# Mutations at the interface of a nanobody and the PHD finger protein ALFIN-LIKE

The target, PHD finger protein ALFIN-LIKE from flowering plants, possibly represented by one domain, has the sequence: MASVSSSPRTVEEIFKDYSSRRGGIVRALTDDVDEFYGLCDPEKDNLCLYGHSNETWEVSLPAEEVPPELPEPALGINFARDGMTRSDWLSLIAVHSDCWLLSVAFYLGGISFLGHAFSDCF

The starting binder, a 125-residue nanobody, has the sequence: QVQLVESGGGLVQAGGSLRLACIASGRPDTIYATAWFRQAPGKEREFVAAINLIDDSTYYGESVKGRFTISRDNAKNTVYLQMNRLKPEDTAVYFCAATRSGGGSYDDPDLYKFWGQGTQVTVSS

Folding the sequences together gives this model.
């Protein structure tokens, strides 16, 4: 019963949600990249990059509540920023974000086998 | 997490000035942008002004352009709205709002996840 706190979603709704979150992340890594790079200060606590269903992006701390409402993205992306080239760092973030976007899509679809896909992102 | 408190509202005669302040706490260093919205009784919430805290870009609603100025004091985690040449039509509850999200439209209330309680501004003729 706890798994039905929100309405079941169709494949089309899940894909639209995926696409919108991806659009936000792409904007952070392209059009807004200088702002994104500056926000990922290595001296702060571990930060995450989120894409939202309204095509926005956000750099913030991981969710405080356990369990979180959605799968969490890669933690501490800011810690590696100054330890590699900008191009390499952005490529790493893009890979982590792709994995996160898939995990959110499968979570919203309720497919239990996705619980084992954790190893596929690492 | 982020908490916003407005101050500076009150009663003022038409043609007068007020300065609103929005003080952020919790994790104010995580705020990407701060905006002011206003709502008069029986009307929809209206965008007033926004400031991007990364590059200090400012944005204004058409009805307040040229009369209102948004600014910030980073050391005090405070965003100000200077309101000049006030008109009775400016009477409303003014809300401070903040977002950690980039890439959205500043005049869209759904961009903003953190909201203050509001401060009343009343402009008498």
């Amino acid at each position: 019963m706890a798994s039905v706190s929100s309405s079941p979603r169709t494949v089309e709704e899940i894909f639209k949600d995926y696409s919108s979150r991806r659009g936000g992340i792409v904007r952070a890594l392209t059009d807004d990249v200088d702002e994104f790079y500056g926000l990922c200060d290595p001296e702060k606590d571990n930060l995450c990059l989120y894409g939202h269903s309204n095509e926005t992006w956000e750099v913030s701390l991981p969710a405080e509540e356990v369990p979180p409402e959605l799968p969490e993205p890669a933690l501490g992306i800011n810690f590696a920023r100054d330890g590699m080239t900008r191009s390499d760092w952005l490529s790493l973030i893009a890979v982590h974000s792709d994995c996160w976007l898939l995990s959110v899509a499968f979570y919203l679809g309720g497919i239990s086998f996705l619980g084992h896909a954790f190893s596929d992102c690492f | 997490q982020v908490q916003l408190v407005e101050s500076g509202g009150g009663l003022v005669q038409a043609g007068g000035s007020l300065r609103l302040a929005c003080i952020a706490s919790g994790r104010p260093d995580t705020i990407y942008a701060t905006a002011w919205f206003r709502q008069a009784p029986g009307k929809e919430r209206e965008f007033v002004a926004a400031i991007n805290l990364i590059d200090d870009s400012t944005y204004y609603g058409e009805s307040v352009k040229g009369r209102f100025t948004i600014s910030r004091d980073n050391a005090k985690n405070t965003v100000y709205l200077q309101m000049n040449r006030l008109k009775p039509e400016d009477t409303a509850v003014y809300f401070c709002a903040a977002t950690r999200s980039g890439g959205g439209s500043y005049d869209d209330p759904d961009l903003y996840k953190f909201w203050g309680q509001g401060t009343q501004v009343t402009v008498s003729s």

The target site combines helices (R27, D34, E35, G38, L39), strands (H52, T56 to S60) and loops (D32, K44, D45, L47, L61, E64). It is largely acidic, with hydrophobic side chains such as L39 and W57 among the charges. Residues are numbered sequentially along each chain, not by an antibody scheme.

All structures and binding outcomes here are computed, not measured. Each mutant is built from and compared with the reference, the best design so far, which is initially the starting nanobody.

## R to Y at position 100

Binder R100, in CDR3, packs against target E58 and forms a salt bridge with it. Tyrosine is predicted to impair binding severely, and the mutant has no reliable pose. A rigid, neutral ring probably cannot substitute for a flexible, positive chain beside this glutamate.

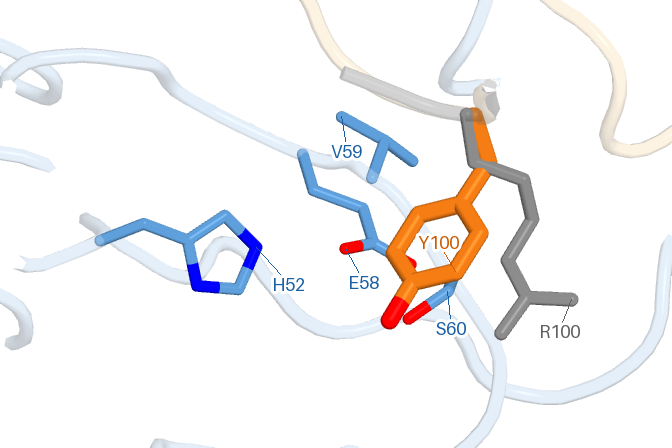
R to Y at position 100, overlaid on the reference pose near target H52, E58, V59 and S60, with the old side chain gray, the new one orange and target residues blue. Here and below, any dashes link polar atoms that lie close in one sampled model; a bond that most other predictions lack is treated as absent in the text.

## Y to N at position 32

In CDR1, binder Y32 hydrogen-bonds to target E35 and rests against both E35 and W57. With asparagine the modelled interface deteriorates sharply, leaving no trustworthy placement. The small amide can still donate hydrogen bonds, but presumably offers too little nonpolar surface.

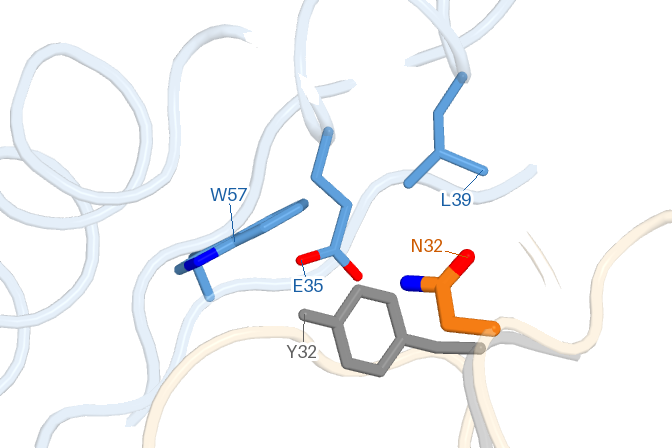
Y to N at position 32, beside target E35, L39 and W57.

## S to Q at position 101 and G to Q at position 103

Binder S101 only grazes target H52, T56, W57 and E58, while the backbone of binder G103 hydrogen-bonds to target R27. The double mutant ranks far worse and cannot be placed with confidence. The glutamines may crowd or reshape CDR3, but their effects cannot be separated here.

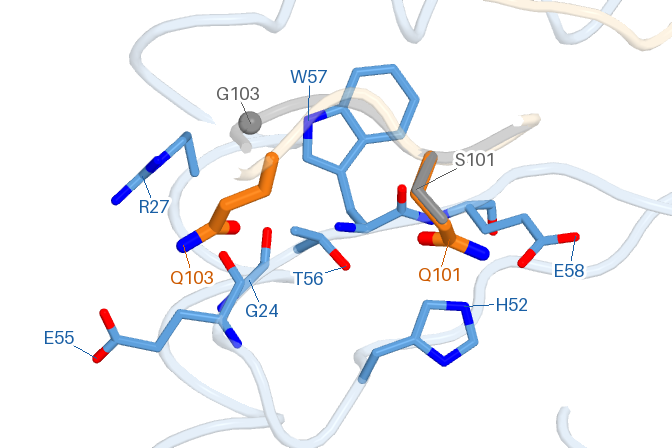
S to Q at position 101 and G to Q at position 103, overlaid on the reference pose near target R27, H52, T56, W57 and E58.

## G to A at position 103

This mutation adds just a methyl group to the binder residue whose backbone bonds to target R27. It is predicted to impair binding greatly, with no dependable pose. The loop may favor a backbone conformation that glycine adopts most easily.

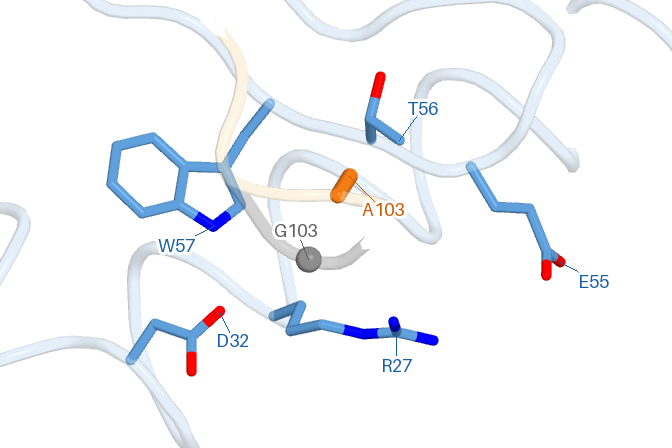
G to A at position 103, overlaid on the reference pose near target R27, D32, T56 and W57.

## Y to L at position 32

Leucine replaces the binder tyrosine that bonds to target E35 and lies against W57. The modelled interface improves, and this mutant becomes the reference.

L32 gives up the hydrogen bond but contacts target L39 as well as E35 and W57, suggesting that hydrophobic fit matters more here. Elsewhere, binder D29 and T30 settle against target K44 and L47 respectively, and binder Y106 bonds to target E35. Binder R100 loses its salt bridge, which therefore seems dispensable.

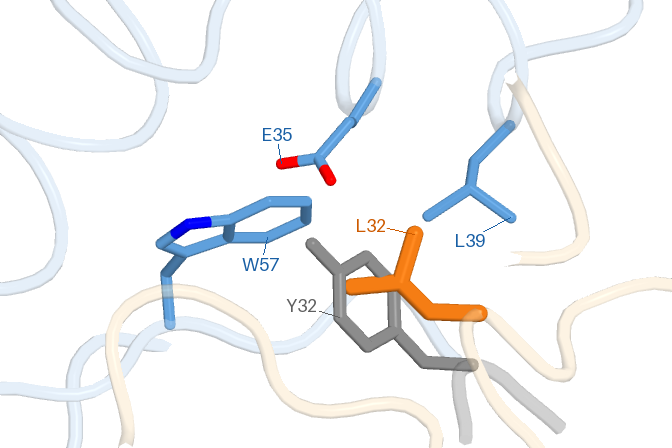
Y to L at position 32, beside target E35, L39 and W57.

## R to W at position 27 and L to V at position 32

The binder's own R27, in CDR1, lies against target L61, and its L32 against target E35, L39 and W57. Mutating both gives a design that ranks worse.

Tryptophan keeps the L61 contact, but valine only brushes E35 and L39. Binder T30 and Y106 lose their contacts with target L47 and E35, though binder D55 moves away from the like charge of E35. Valine may be too short, although removing the arginine could also contribute.

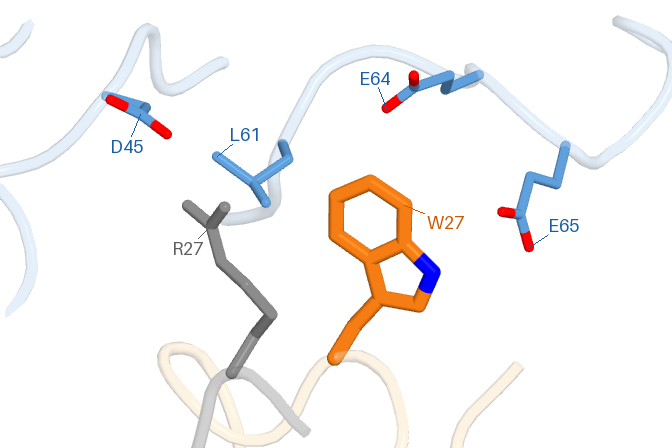
R to W at binder position 27, beside target D45, L61, E64 and E65.

## L to W at position 32 and S to R at position 101

Two large side chains replace binder L32, which sits against target E35, L39 and W57, and binder S101, which skims the strand residues around E58. The modelled interface deteriorates drastically, and no credible pose emerges. Arginine might seem suited to an acidic surface, but the bulk of either newcomer could prevent a close approach.

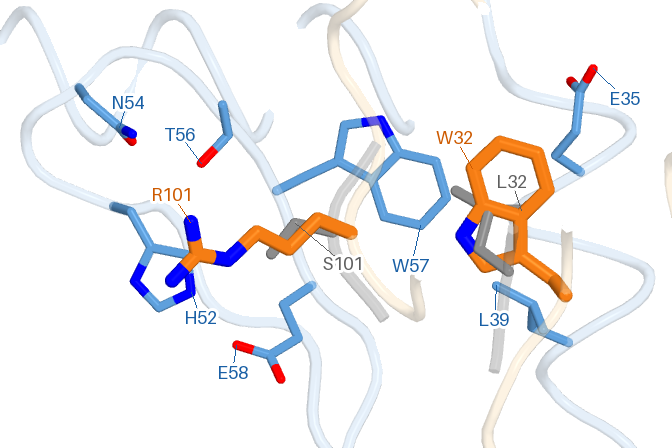
L to W at position 32 and S to R at position 101, among target E35, L39, H52, T56, W57 and E58.

## D to E at position 29 and L to I at position 32

Binder D29 contacts target K44 through packing and a backbone hydrogen bond, while binder L32 spans target E35, L39 and W57. Together these conservative mutations are predicted to impair binding severely.

E29 makes no consistent contact, and I32 reaches only L39. Binder T30 and Y106 also lose their contacts. Isoleucine branches closer to the backbone than leucine and may fit poorly, but this pair alone cannot assign the cause.

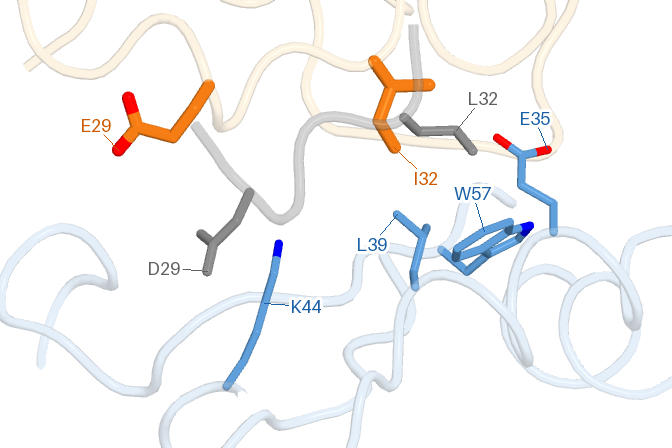
D to E at position 29 and L to I at position 32, beside target E35, L39, K44 and W57.

## G to I at position 102

Binder G102 forms a backbone-to-backbone hydrogen bond with target W57. The isoleucine mutant ranks far worse, and its position on the target is uncertain. Such a bond brings the main chains close together, probably leaving little room for a branched side chain.

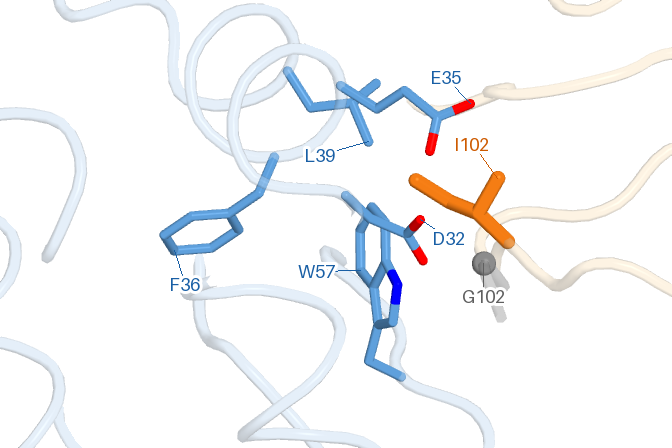
G to I at position 102, overlaid on the reference pose near target D32, E35, F36, L39 and W57.

## D to I at position 55

In CDR2, binder D55 holds its negative charge near that of target E35. Isoleucine is predicted to improve binding and joins L32 in the reference.

I55 packs against target D34 and E35, while binder Y106 loses its bond to E35. The gain likely comes from relieving repulsion and covering the nonpolar parts of these acidic residues.

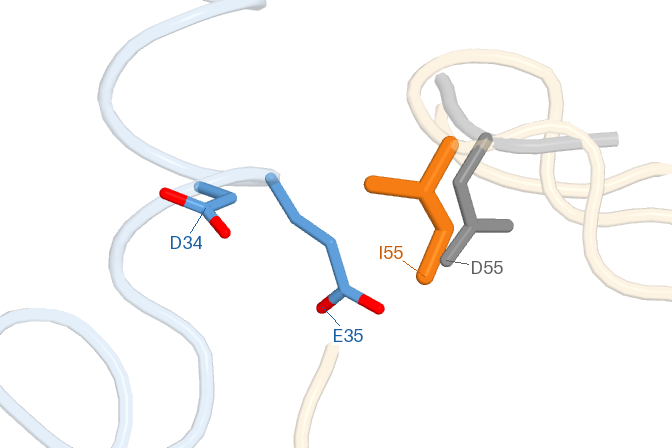
D to I at position 55, beside target D34 and E35.

## L to P at position 32 and G to D at position 102

These mutations replace the binder leucine lying against target E35, L39 and W57 and the binder glycine bonded to the W57 backbone. The modelled interface deteriorates greatly, with no convincing pose. Either could be responsible: proline constrains CDR1, and aspartate adds bulk and negative charge near an acidic surface.

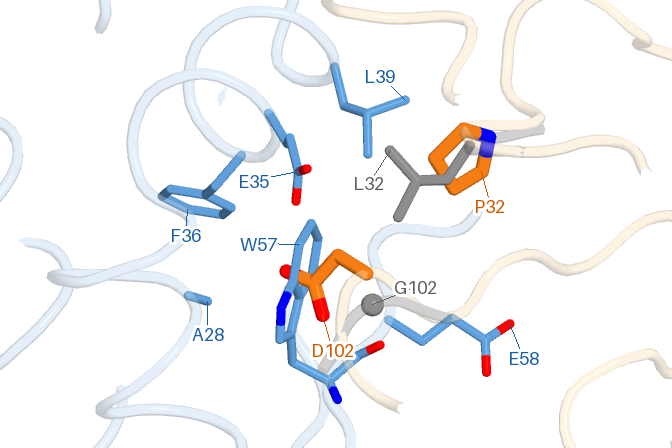
L to P at position 32 and G to D at position 102, overlaid on the reference pose near target E35, F36, L39, W57 and E58.

## L to Y at position 32

The original tyrosine returns, now alongside binder I55, in place of the leucine touching target E35, L39 and W57. This mutant ranks worse.

Y32 contacts all three and regains its bond to E35. However, binder D29 and N52 stop packing against target K44 and E35 respectively, and binder G103 loses a backbone bond to target D32. The larger ring apparently fits at the expense of surrounding contacts.

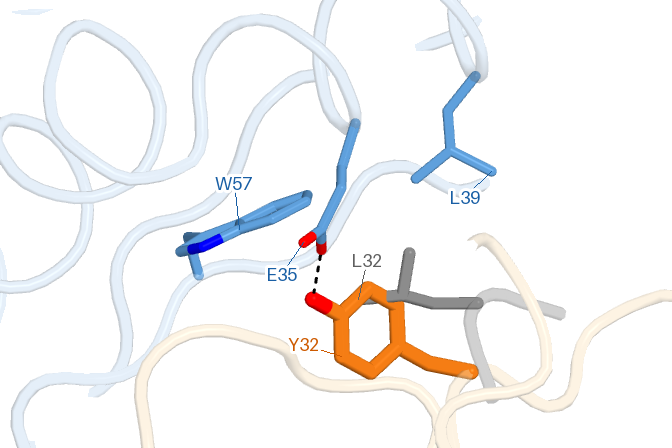
L to Y at position 32, beside target E35, L39 and W57.

## D to E at position 29

Binder D29, which packs against target K44 and shares a backbone hydrogen bond with it, is lengthened by one methylene. Predicted binding is essentially unchanged, and the reference keeps aspartate.

E29 retains the packing without the bond. This tolerance points to I32 as the likelier problem in the earlier double mutant, although that mutant also lacked I55.

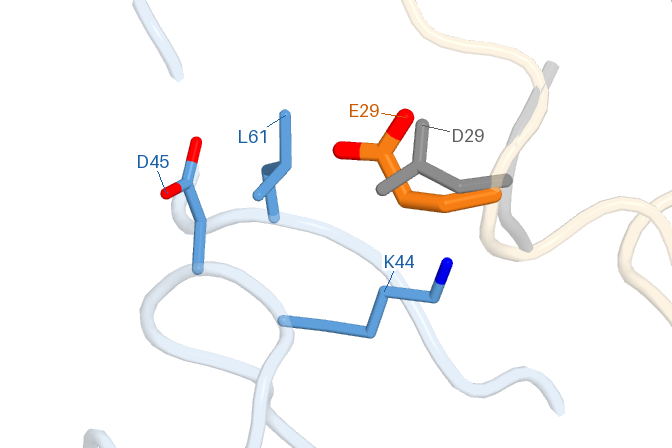
D to E at position 29, beside target K44, D45 and L61.

## L to W at position 53 and S to L at position 101

Binder L53, in CDR2, has no persistent target contact, and binder S101 only lightly touches target H52, T56, W57 and E58. The modelled interface improves, and both mutations enter the reference.

W53 likewise makes no stable contact, whereas L101 packs against target E58. Binder T30 gains contact with target V59, and binder G103 loses its bond to target D32. Leucine's added packing is a plausible explanation, but an indirect effect of W53 cannot be excluded.

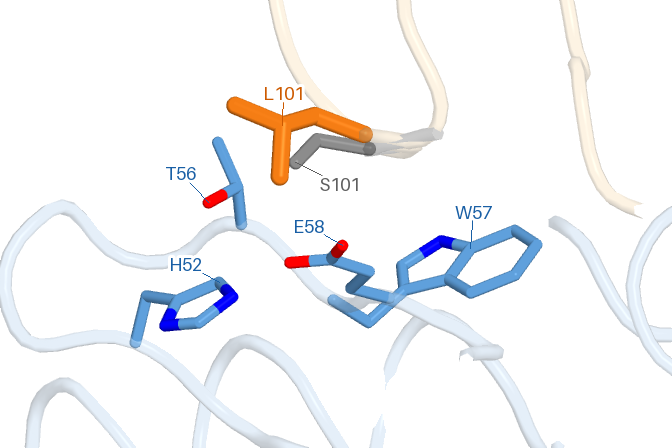
S to L at position 101, beside target H52, T56, W57 and E58.

## L to F at position 101

An aromatic ring replaces the binder leucine resting on target E58. This is predicted to impair binding substantially.

The nanobody adopts a different pose, with F101 against target E35, L39 and W57, the patch previously occupied by binder L32. The ring may fit poorly beside E58 and favor this patch instead, disrupting the wider interface.

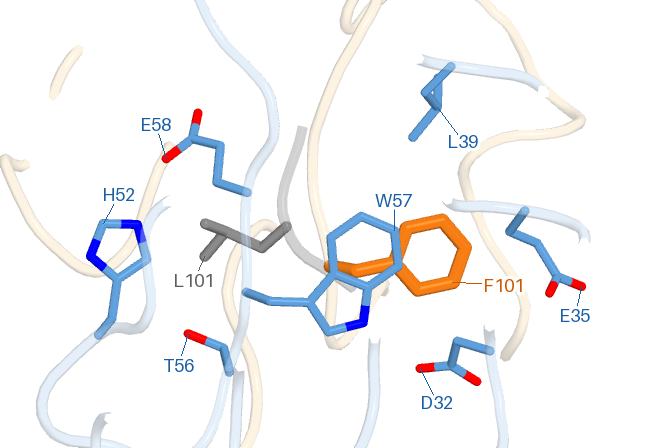
L to F at position 101, with target D32, E35, L39, H52, T56, W57 and E58.

## Y to T at position 106

Binder Y106, in CDR3, now makes only marginal contact with target E35. The threonine mutant ranks about the same, so the reference stands.

T106 has no lasting target contact, while binder I55 gains packing against target D34 and binder G103 recovers its bond to target D32. Position 106 appears peripheral.

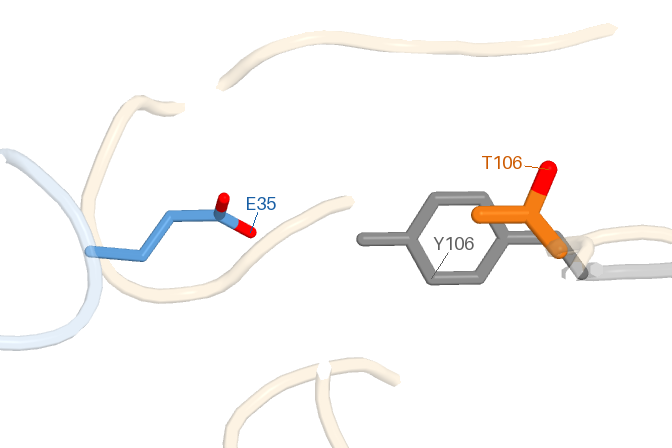
Y to T at position 106, near target E35.

## G to Q at position 103

Glutamine, this time alone, replaces the binder glycine whose backbone bonds to target R27. The mutant ranks worse and is set aside.

Q103 packs against target T56 but lacks the R27 bond, and binder I55 gains contact with target D34. A side chain can thus be accommodated in this background, but its packing apparently does not compensate for the lost bond or flexibility.

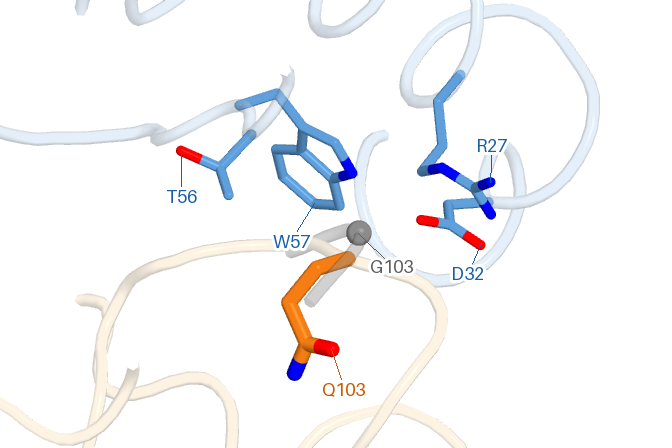
G to Q at position 103, beside target R27, D32, T56 and W57.

## The final design and what the target favors

The best design carries Y to L at position 32, L to W at position 53, D to I at position 55 and S to L at position 101. It ranks far better than the starting nanobody, and its interface is predicted with confidence.

Its sequence is: QVQLVESGGGLVQAGGSLRLACIASGRPDTILATAWFRQAPGKEREFVAAINWIIDSTYYGESVKGRFTISRDNAKNTVYLQMNRLKPEDTAVYFCAATRLGGGSYDDPDLYKFWGQGTQVTVSS

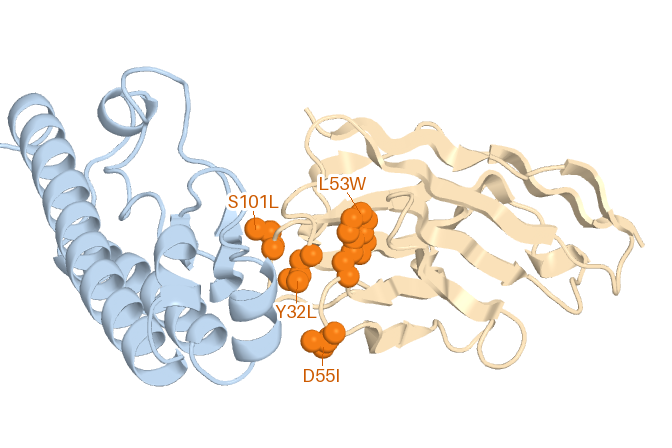
The final complex, with the target pale blue, the binder pale orange and side chains that differ from the start as orange spheres.

The predictions favor moderately sized hydrophobic side chains at the centre of the interface. Leucine at binder position 32 covers target E35, L39 and W57 and outranks tyrosine and asparagine. Binder I54 and I55 extend this packing over the target helix around E35, to which binder N52 hydrogen-bonds. In CDR3, the preferred residues are arginine at 100 and leucine at 101, both against target E58, although leucine was tested only together with W53. Glycines at 102 and 103 make backbone bonds to target W57 and R27 respectively.

At the rim, binder R27 forms salt bridges with target D45 and E64, and binder T30 contacts target L47 and V59. Binder position 29 accepts either acidic residue beside target K44, and position 106 tolerates threonine.

The predictions argue against negative charge at binder position 55, aromatic rings at 100 or 101, and replacement of either glycine. Double mutants also caution against valine, isoleucine, proline or tryptophan at 32. Overall, the modelled site favors compact nonpolar packing and a CDR3 backbone free to lie close to the target strand.